# Shaping an antibody Fv against FlgN

The surface this antibody covers on the flagellar export chaperone FlgN, from Actinomycetota, is mostly helical, with a loop at its edge. All structures and binding effects described here come from computation, and none from experiment.

Target sequence: MRLREVSDILWRERRLLELLQFKLTEEQLLVAAGRVRWLPSATREVELIMIELQRAELTRAVAVDELAIDLGLVPNPSLAELAAAAPDPWNGVFERHRHALDVAVVEVNALADESHRLLACKVDDIRAALQKVEATT

Starting Fv: VH: QVQLQQPGAELVKPGASVKLSCKASGYFFMLSSIHWVKQRPGRGLEWIGRIRVLLDDIKYNEKFKSKATLTVDKPSSTAYMQLSSLTSEDSAVYYCARIRQYGNGALDYWGQGTTVTVSS VL: QAVVTQESALTTSPGETVTLTCRSSTGAVTTGNGANWVQEKPDHLFTGLIGGTSNRFPGVPARFSGSLIGNKAALTITGAQTEDEAIYFCALVYNNRRVFGGGTKLTVL

The two are predicted to dock like this:
């Protein structure tokens, strides 16, 4: 069922956004604690989740266009338009997805901007610490 | 503080190419797209295209597909637009603007624009 | 190809409510067109106001609201201020591409 397929993709995106919040928080904590040995790995993990989110977004775009045909909507409807056009109980399901995604997006953007600020402020300190780690291995 | 920094002016000859830069700061560049907009004399705005930074995912306005080439340099948080085979019709102000991925879809922050003048 | 049409100019007074509209040549504007509203102030100072038809960007004053009215996208300024004098562009999304309107010059006297 195309409605369930789109909902499953939205659940995956919500789980990926939650994981991204966690990984951004881990990165910030590693910076704060001076655990610079693990910063490259933490940054890579953040990047991988962002890649998975973008892929899930593309997958959702395809599934949403197929669902739009079934609902008599023009191509590329917003999630709000899908929710408005979907039959009960799916209208409520998609509205809850939309709200949850809006909240998560605000949090992810805030965490991402803070992580960027912290890393930029500590660039020289982080580089010096990384060189020290390399010299001892 | 979010900023998109563009050079103020470029003077170029007909038939040449120019590469316009847009340096982003104050936010997580990788979680965004950069949109390029042409402003003609007066008030007209034309959307040229956008690049989603993470995977270099590009979409062009068909009118500009053979004129513009969009790229990013992720380490320097800089987006580029190369304009080729310049003519007097390419003289304009060119803006970069961002949309955050997973944001409200607004072109919320804009560069101050680069004025491109194609001499003769 | 789609053409997006806006009023060329509107005049209002401080404290008044004014509505700017954004029409599509292809038919009724829907939320799928993701209407964006952008303000241009002197010296090419562009600021985003509204995305996705009605979603106000954080930091944008509450007097700005976006909606769909009579098959058009609309930007409503409730209680216009003198600093709202600017050019307002809308953009509509068609097949992941953006088309700008011609802009509305708002004068606040």

The surface mixes nonpolar residues, such as L20, M50 and V105, with polar and charged ones, such as E27, Q54 and N109. Numbering runs sequentially along each chain, without an antibody numbering scheme. Antibody residues are marked heavy or light, and unmarked ones belong to FlgN.

## Heavy L31I + Q101T

The starting Fv, our current lead, has no reliably modelled pose and so no known contacts. What do β-branched side chains in CDR-H1 and CDR-H3 do?

The pair is predicted to be neutral and is set aside. Heavy I31 rests on V105, with a backbone hydrogen bond to N109, and heavy T101 meets D113, yet these contacts bring no clear advantage.

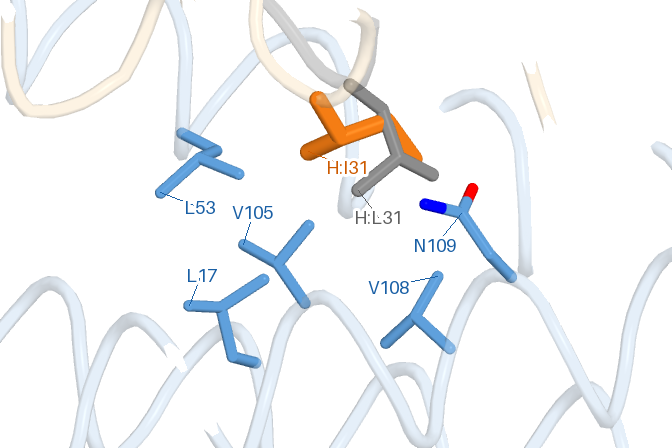
Heavy L31I near target V105 and N109, with the old binder laid onto the new pose, the old side chain gray, the new one orange and target residues blue. Here and below, any dashes link polar atoms that lie close in one sampled model; the description keeps to bonds found in a majority of the models.

## Heavy Y27S + Q101F

Neither old residue has a known partner. What if CDR-H1 loses an aromatic ring while CDR-H3 gains one?

Predicted affinity falls, and the starting Fv stays. The pose remains uncertain, so contacts cannot tell us why.

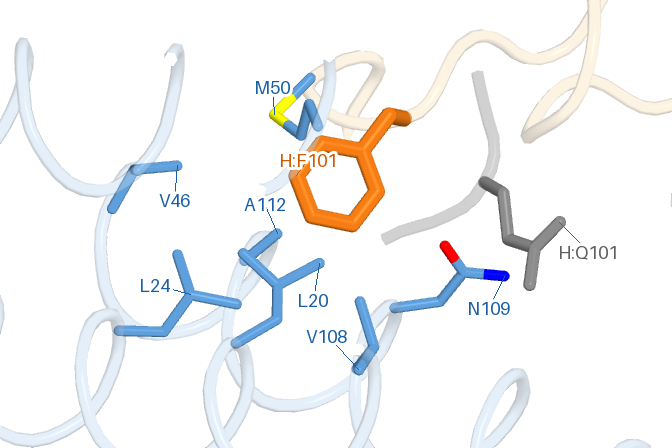
Heavy Q101F near target L20, M50 and V108, with the old binder laid onto the new pose.

## Heavy F28R + Y102L + light R98W

These positions, in CDR-H1, CDR-H3 and CDR-L3, also lack known contacts. How does this exchange of rings and charges fare?

It is predicted to strengthen binding and becomes the current lead. Heavy R28 forms a salt bridge with E27. Heavy L102 nestles among M50, L53, V105 and V108, its backbone hydrogen-bonding to N109, while light W98 finds no lasting partner. Charge pairing and nonpolar burial plausibly help, though their shares cannot be separated.

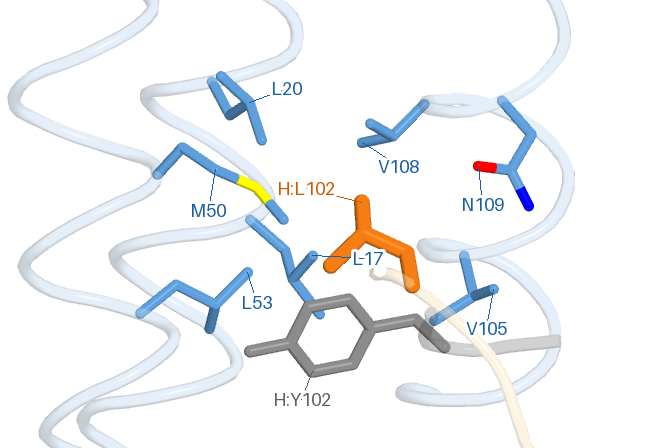
Heavy Y102L among target M50, L53, V105, V108 and N109.

## Heavy D56G

Heavy D56, in CDR-H2, makes no consistent contact with FlgN. Can removing its side chain matter?

The change is predicted to be beneficial and is kept. Glycine makes no lasting contact either, and heavy L55 loses its packing against I51, so contacts do not explain the gain. Extra backbone freedom, or less negative charge near an acidic surface, might.

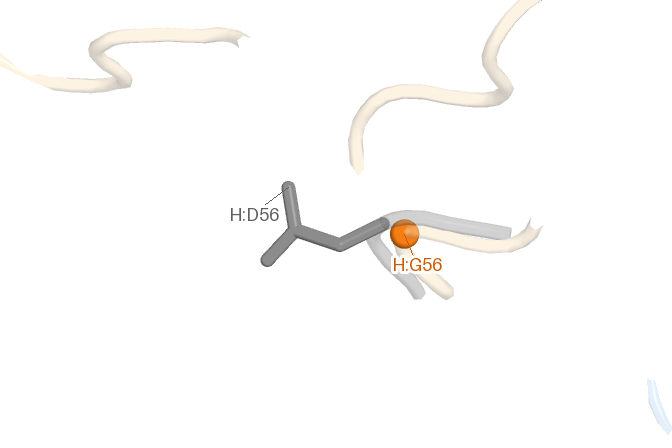
Heavy D56G, with no target residue close enough to draw.

## Heavy R52Q + L54F + light T30N + G32N

In CDR-H2, heavy R52 lies against Q54 and pairs with E57, while heavy L54 covers E47, M50 and I51. In CDR-L1, light T30 hydrogen-bonds to E81 and light G32 grazes S78. What follows from changing both loops?

This design is predicted to bind worse and is dropped. It sits in a different pose, with heavy F54 against E13, L53, E57 and V105, heavy Q52 just reaching V105, and both light asparagines disengaged. The new packing apparently fails to repay the lost polar bonds.

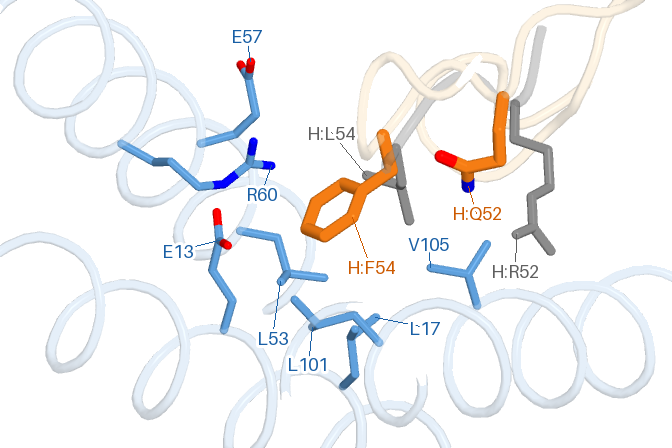
Heavy L54F and R52Q near target L53, E57 and V105, with the old binder laid onto the new pose.

## Heavy G26S + light G32S

Heavy G26 in CDR-H1 brushes H116, as light G32 does S78. Is there room for serine at each?

Predicted affinity falls sharply, so both glycines stay. Neither serine holds a contact, and the pose shifts. Heavy R100 gains D113, but heavy Y27 loses its backbone bond to H116 and heavy L54 leaves M50 and I51. One or both loops may need glycine's small size or flexibility.

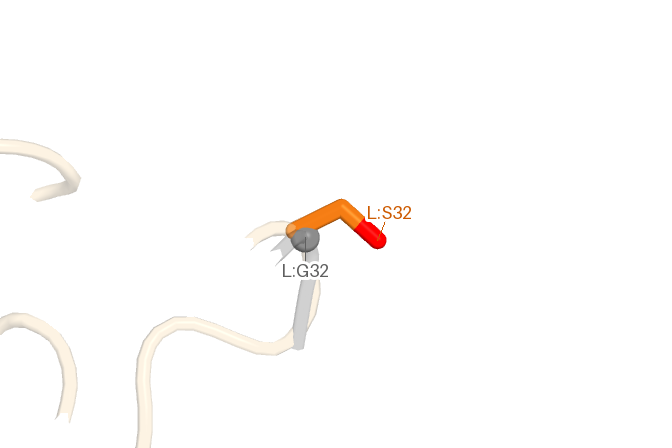
Light G32S, with the old binder laid onto the new pose and no target residue close enough to draw.

## Heavy L55H

Heavy L55 in CDR-H2 leans on Q54. Would a polar ring suit that neighbour?

Histidine is predicted to weaken binding and is discarded, although it packs against I51 and Q54 and hydrogen-bonds to Q54. Perhaps the bond does not cover the cost of taking a polar ring out of water.

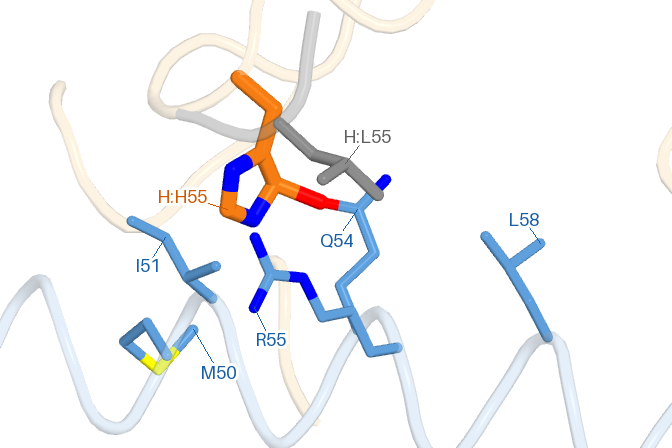
Heavy L55H beside target I51 and Q54.

## Heavy R28M + M30R + light T30N + G32Y

Heavy R28 pairs with E27 and heavy M30 skims E47, while light T30 bonds to E81 and light G32 borders S78. What happens when the arginine moves along CDR-H1 and CDR-L1 changes too?

The combination is predicted to be strongly deleterious and goes no further. Yet heavy R30 bridges E27 and E47, heavy M28 meets S115 and H116, light N30 bonds to S78, and light Y32 to R60. These contacts leave the loss unexplained, though light G32 has again been replaced.

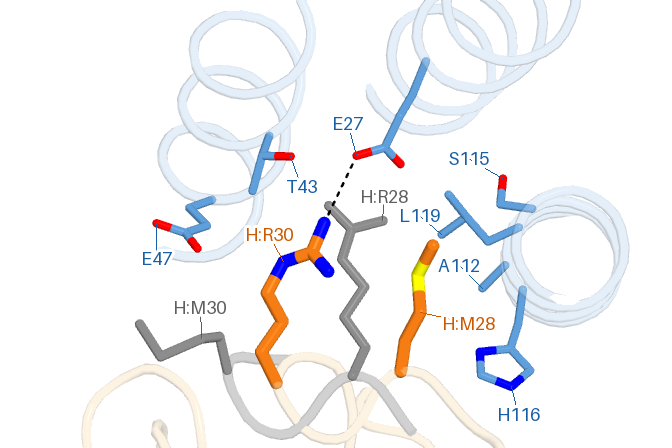
Heavy R28M and M30R near target E27, E47, S115 and H116.

## Heavy L102Y + light N95K

Heavy L102 fills the patch of M50, L53, V105 and V108, and light N95 in CDR-L3 only brushes N76. How do tyrosine and lysine compare?

They are predicted to bind worse, leaving the current lead in place. Light K95 still only brushes N76. Heavy Y102 keeps the N109 backbone bond and adds a hydrogen bond to E57, but gives up M50 and V108. Leucine probably fits better, though the lysine could share the blame.

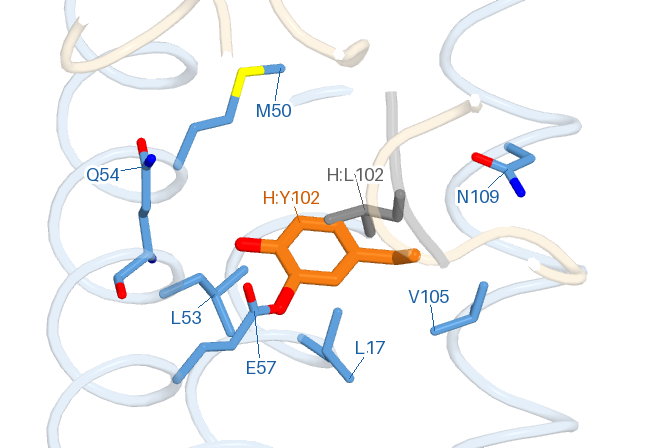
Heavy L102Y among target M50, L53, E57, V105 and N109.

## Heavy L31F + light G34S

Heavy L31 touches V46 and M50, whereas light G34 in CDR-L1 has no regular partner. What comes of enlarging both?

Predicted affinity rises, and both changes carry forward. Heavy F31 keeps those neighbours and reaches A112, plausibly covering more nonpolar surface. Light S34 stays unengaged, but elsewhere heavy L55 regains I51, heavy D57 bonds to Q54, and light T31 bonds to E81 as light T30 loses its packing there.

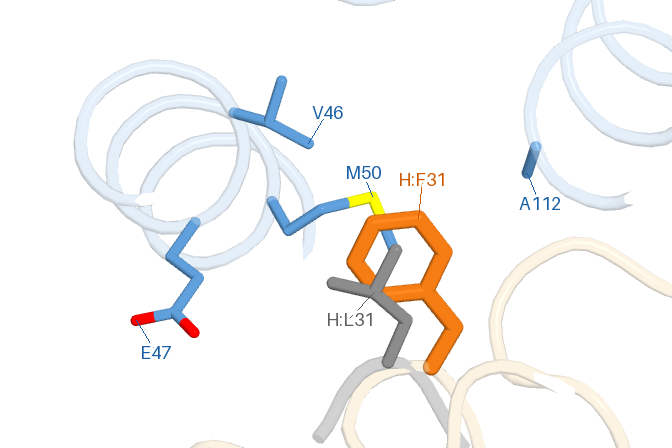
Heavy L31F beside target V46, M50 and A112.

## Heavy G26K + Y27A

Heavy G26 just reaches H116, and heavy Y27 bonds to it through the backbone. Do the side chains matter here?

The pair is predicted to weaken binding greatly and is rejected. No reliable pose remains. The glycine, the tyrosine or both may shape CDR-H1 so that its backbone can meet FlgN.

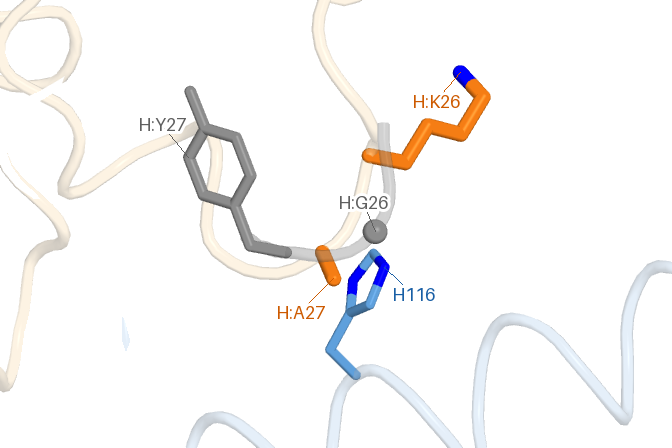
Heavy Y27A and G26K near target H116, with the variant laid onto the earlier design's pose.

## Heavy G103Q

Heavy G103 follows heavy L102 in CDR-H3 and has no stable contact. What does a long polar side chain do there?

It is predicted to be deleterious, so glycine remains. Heavy Q103 merely skims V105 and N109. Heavy R100 gains a bond to the N109 backbone, but heavy L102 loses its own bond to N109, suggesting that glycine helps position the loop.

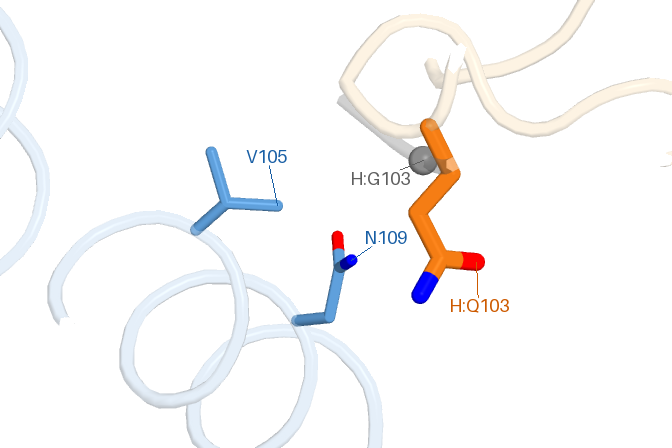
Heavy G103Q beside target V105 and N109.

## Heavy M30T + V53A

Heavy M30 has only glancing contact with E47, and heavy V53 in CDR-H2 has no persistent contact. What does trimming them do?

This design is predicted to bind better and becomes the current lead. Heavy T30 and A53 engage FlgN no more than before. However, heavy F31 now reaches L20 and L24, and heavy R28 meets A112, while heavy L54 releases I51. Smaller neighbours may let CDR-H1 settle closer.

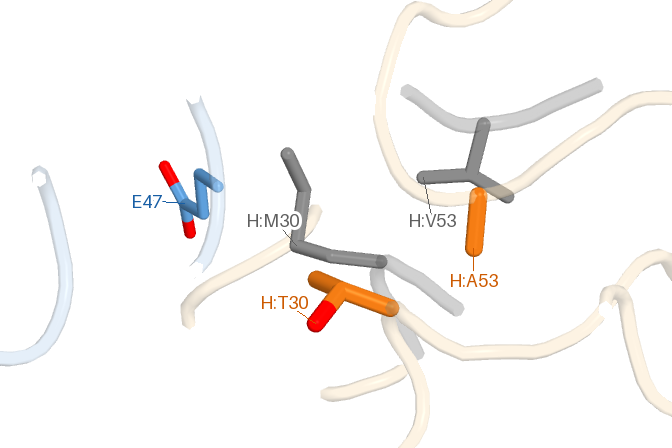
Heavy M30T and V53A, with target E47.

## Heavy R52N + Q101L + N104P + light A35P

Heavy R52 rests on Q54, and heavy Q101 touches M50 and hydrogen-bonds to Q54. Heavy N104 in CDR-H3 and light A35 in CDR-L1 lack steady partners. How do asparagine, leucine and a pair of prolines fare?

Together they are predicted to strengthen binding and are kept. Heavy L101 packs against M50 and Q54, while heavy N52 only grazes Q54. Heavy L54 recovers I51 and heavy F31 lets go of L24. Neither proline holds a contact, so nonpolar packing and stiffer loops are possible causes, with neither isolated.

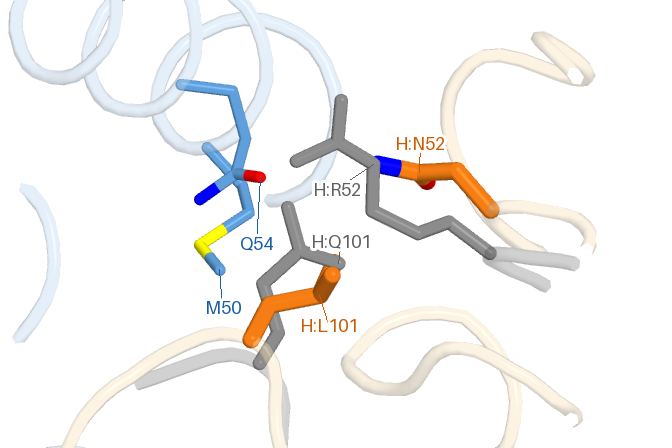
Heavy Q101L and R52N beside target M50 and Q54.

## What FlgN wants from a binder

That last design is the best overall, with a confidently modelled interface and far better predicted binding than the start.

Final Fv: VH: QVQLQQPGAELVKPGASVKLSCKASGYRFTFSSIHWVKQRPGRGLEWIGRINALLGDIKYNEKFKSKATLTVDKPSSTAYMQLSSLTSEDSAVYYCARIRLLGPGALDYWGQGTTVTVSS VL: QAVVTQESALTTSPGETVTLTCRSSTGAVTTGNSPNWVQEKPDHLFTGLIGGTSNRFPGVPARFSGSLIGNKAALTITGAQTEDEAIYFCALVYNNRWVFGGGTKLTVL

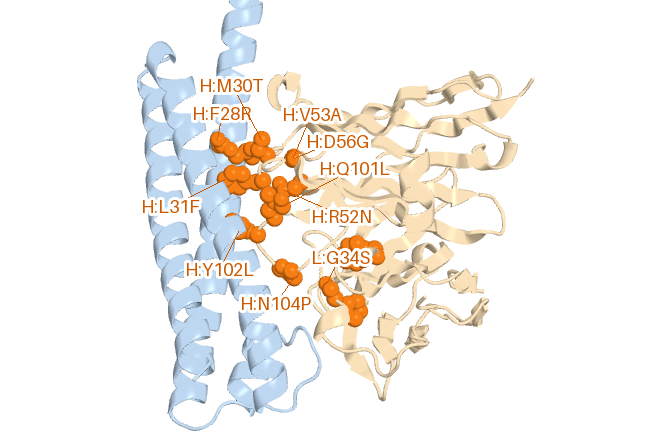
The whole final complex, with FlgN pale blue, the binder pale orange and side chains that differ from the start as orange spheres.

The predictions favor a nonpolar core around M50. Heavy F31 supplies a ring over L20, V46, M50 and A112, and heavy L102 fills the patch by L53, V105 and V108. Further leucines at heavy 54, 55 and 101 cover the stretch from E47 to Q54.

Around this core they favor matched polar partners: heavy R28 with E27 and S115, heavy R100 with D113, heavy T30 with E47, and light T31 with E81. Backbone hydrogen bonds link heavy Y27 to H116, heavy L102 to N109, and light G32 to N76.

The predictions favor glycine at heavy 56 and 103 and disfavor histidine at heavy 55. They also caution against replacing heavy G26, Y27, L102 or light G32, though those replacements were only tested alongside other changes. Above all, they discourage accepting a new hydrogen bond or salt bridge as progress without checking what it costs in packing and loop shape.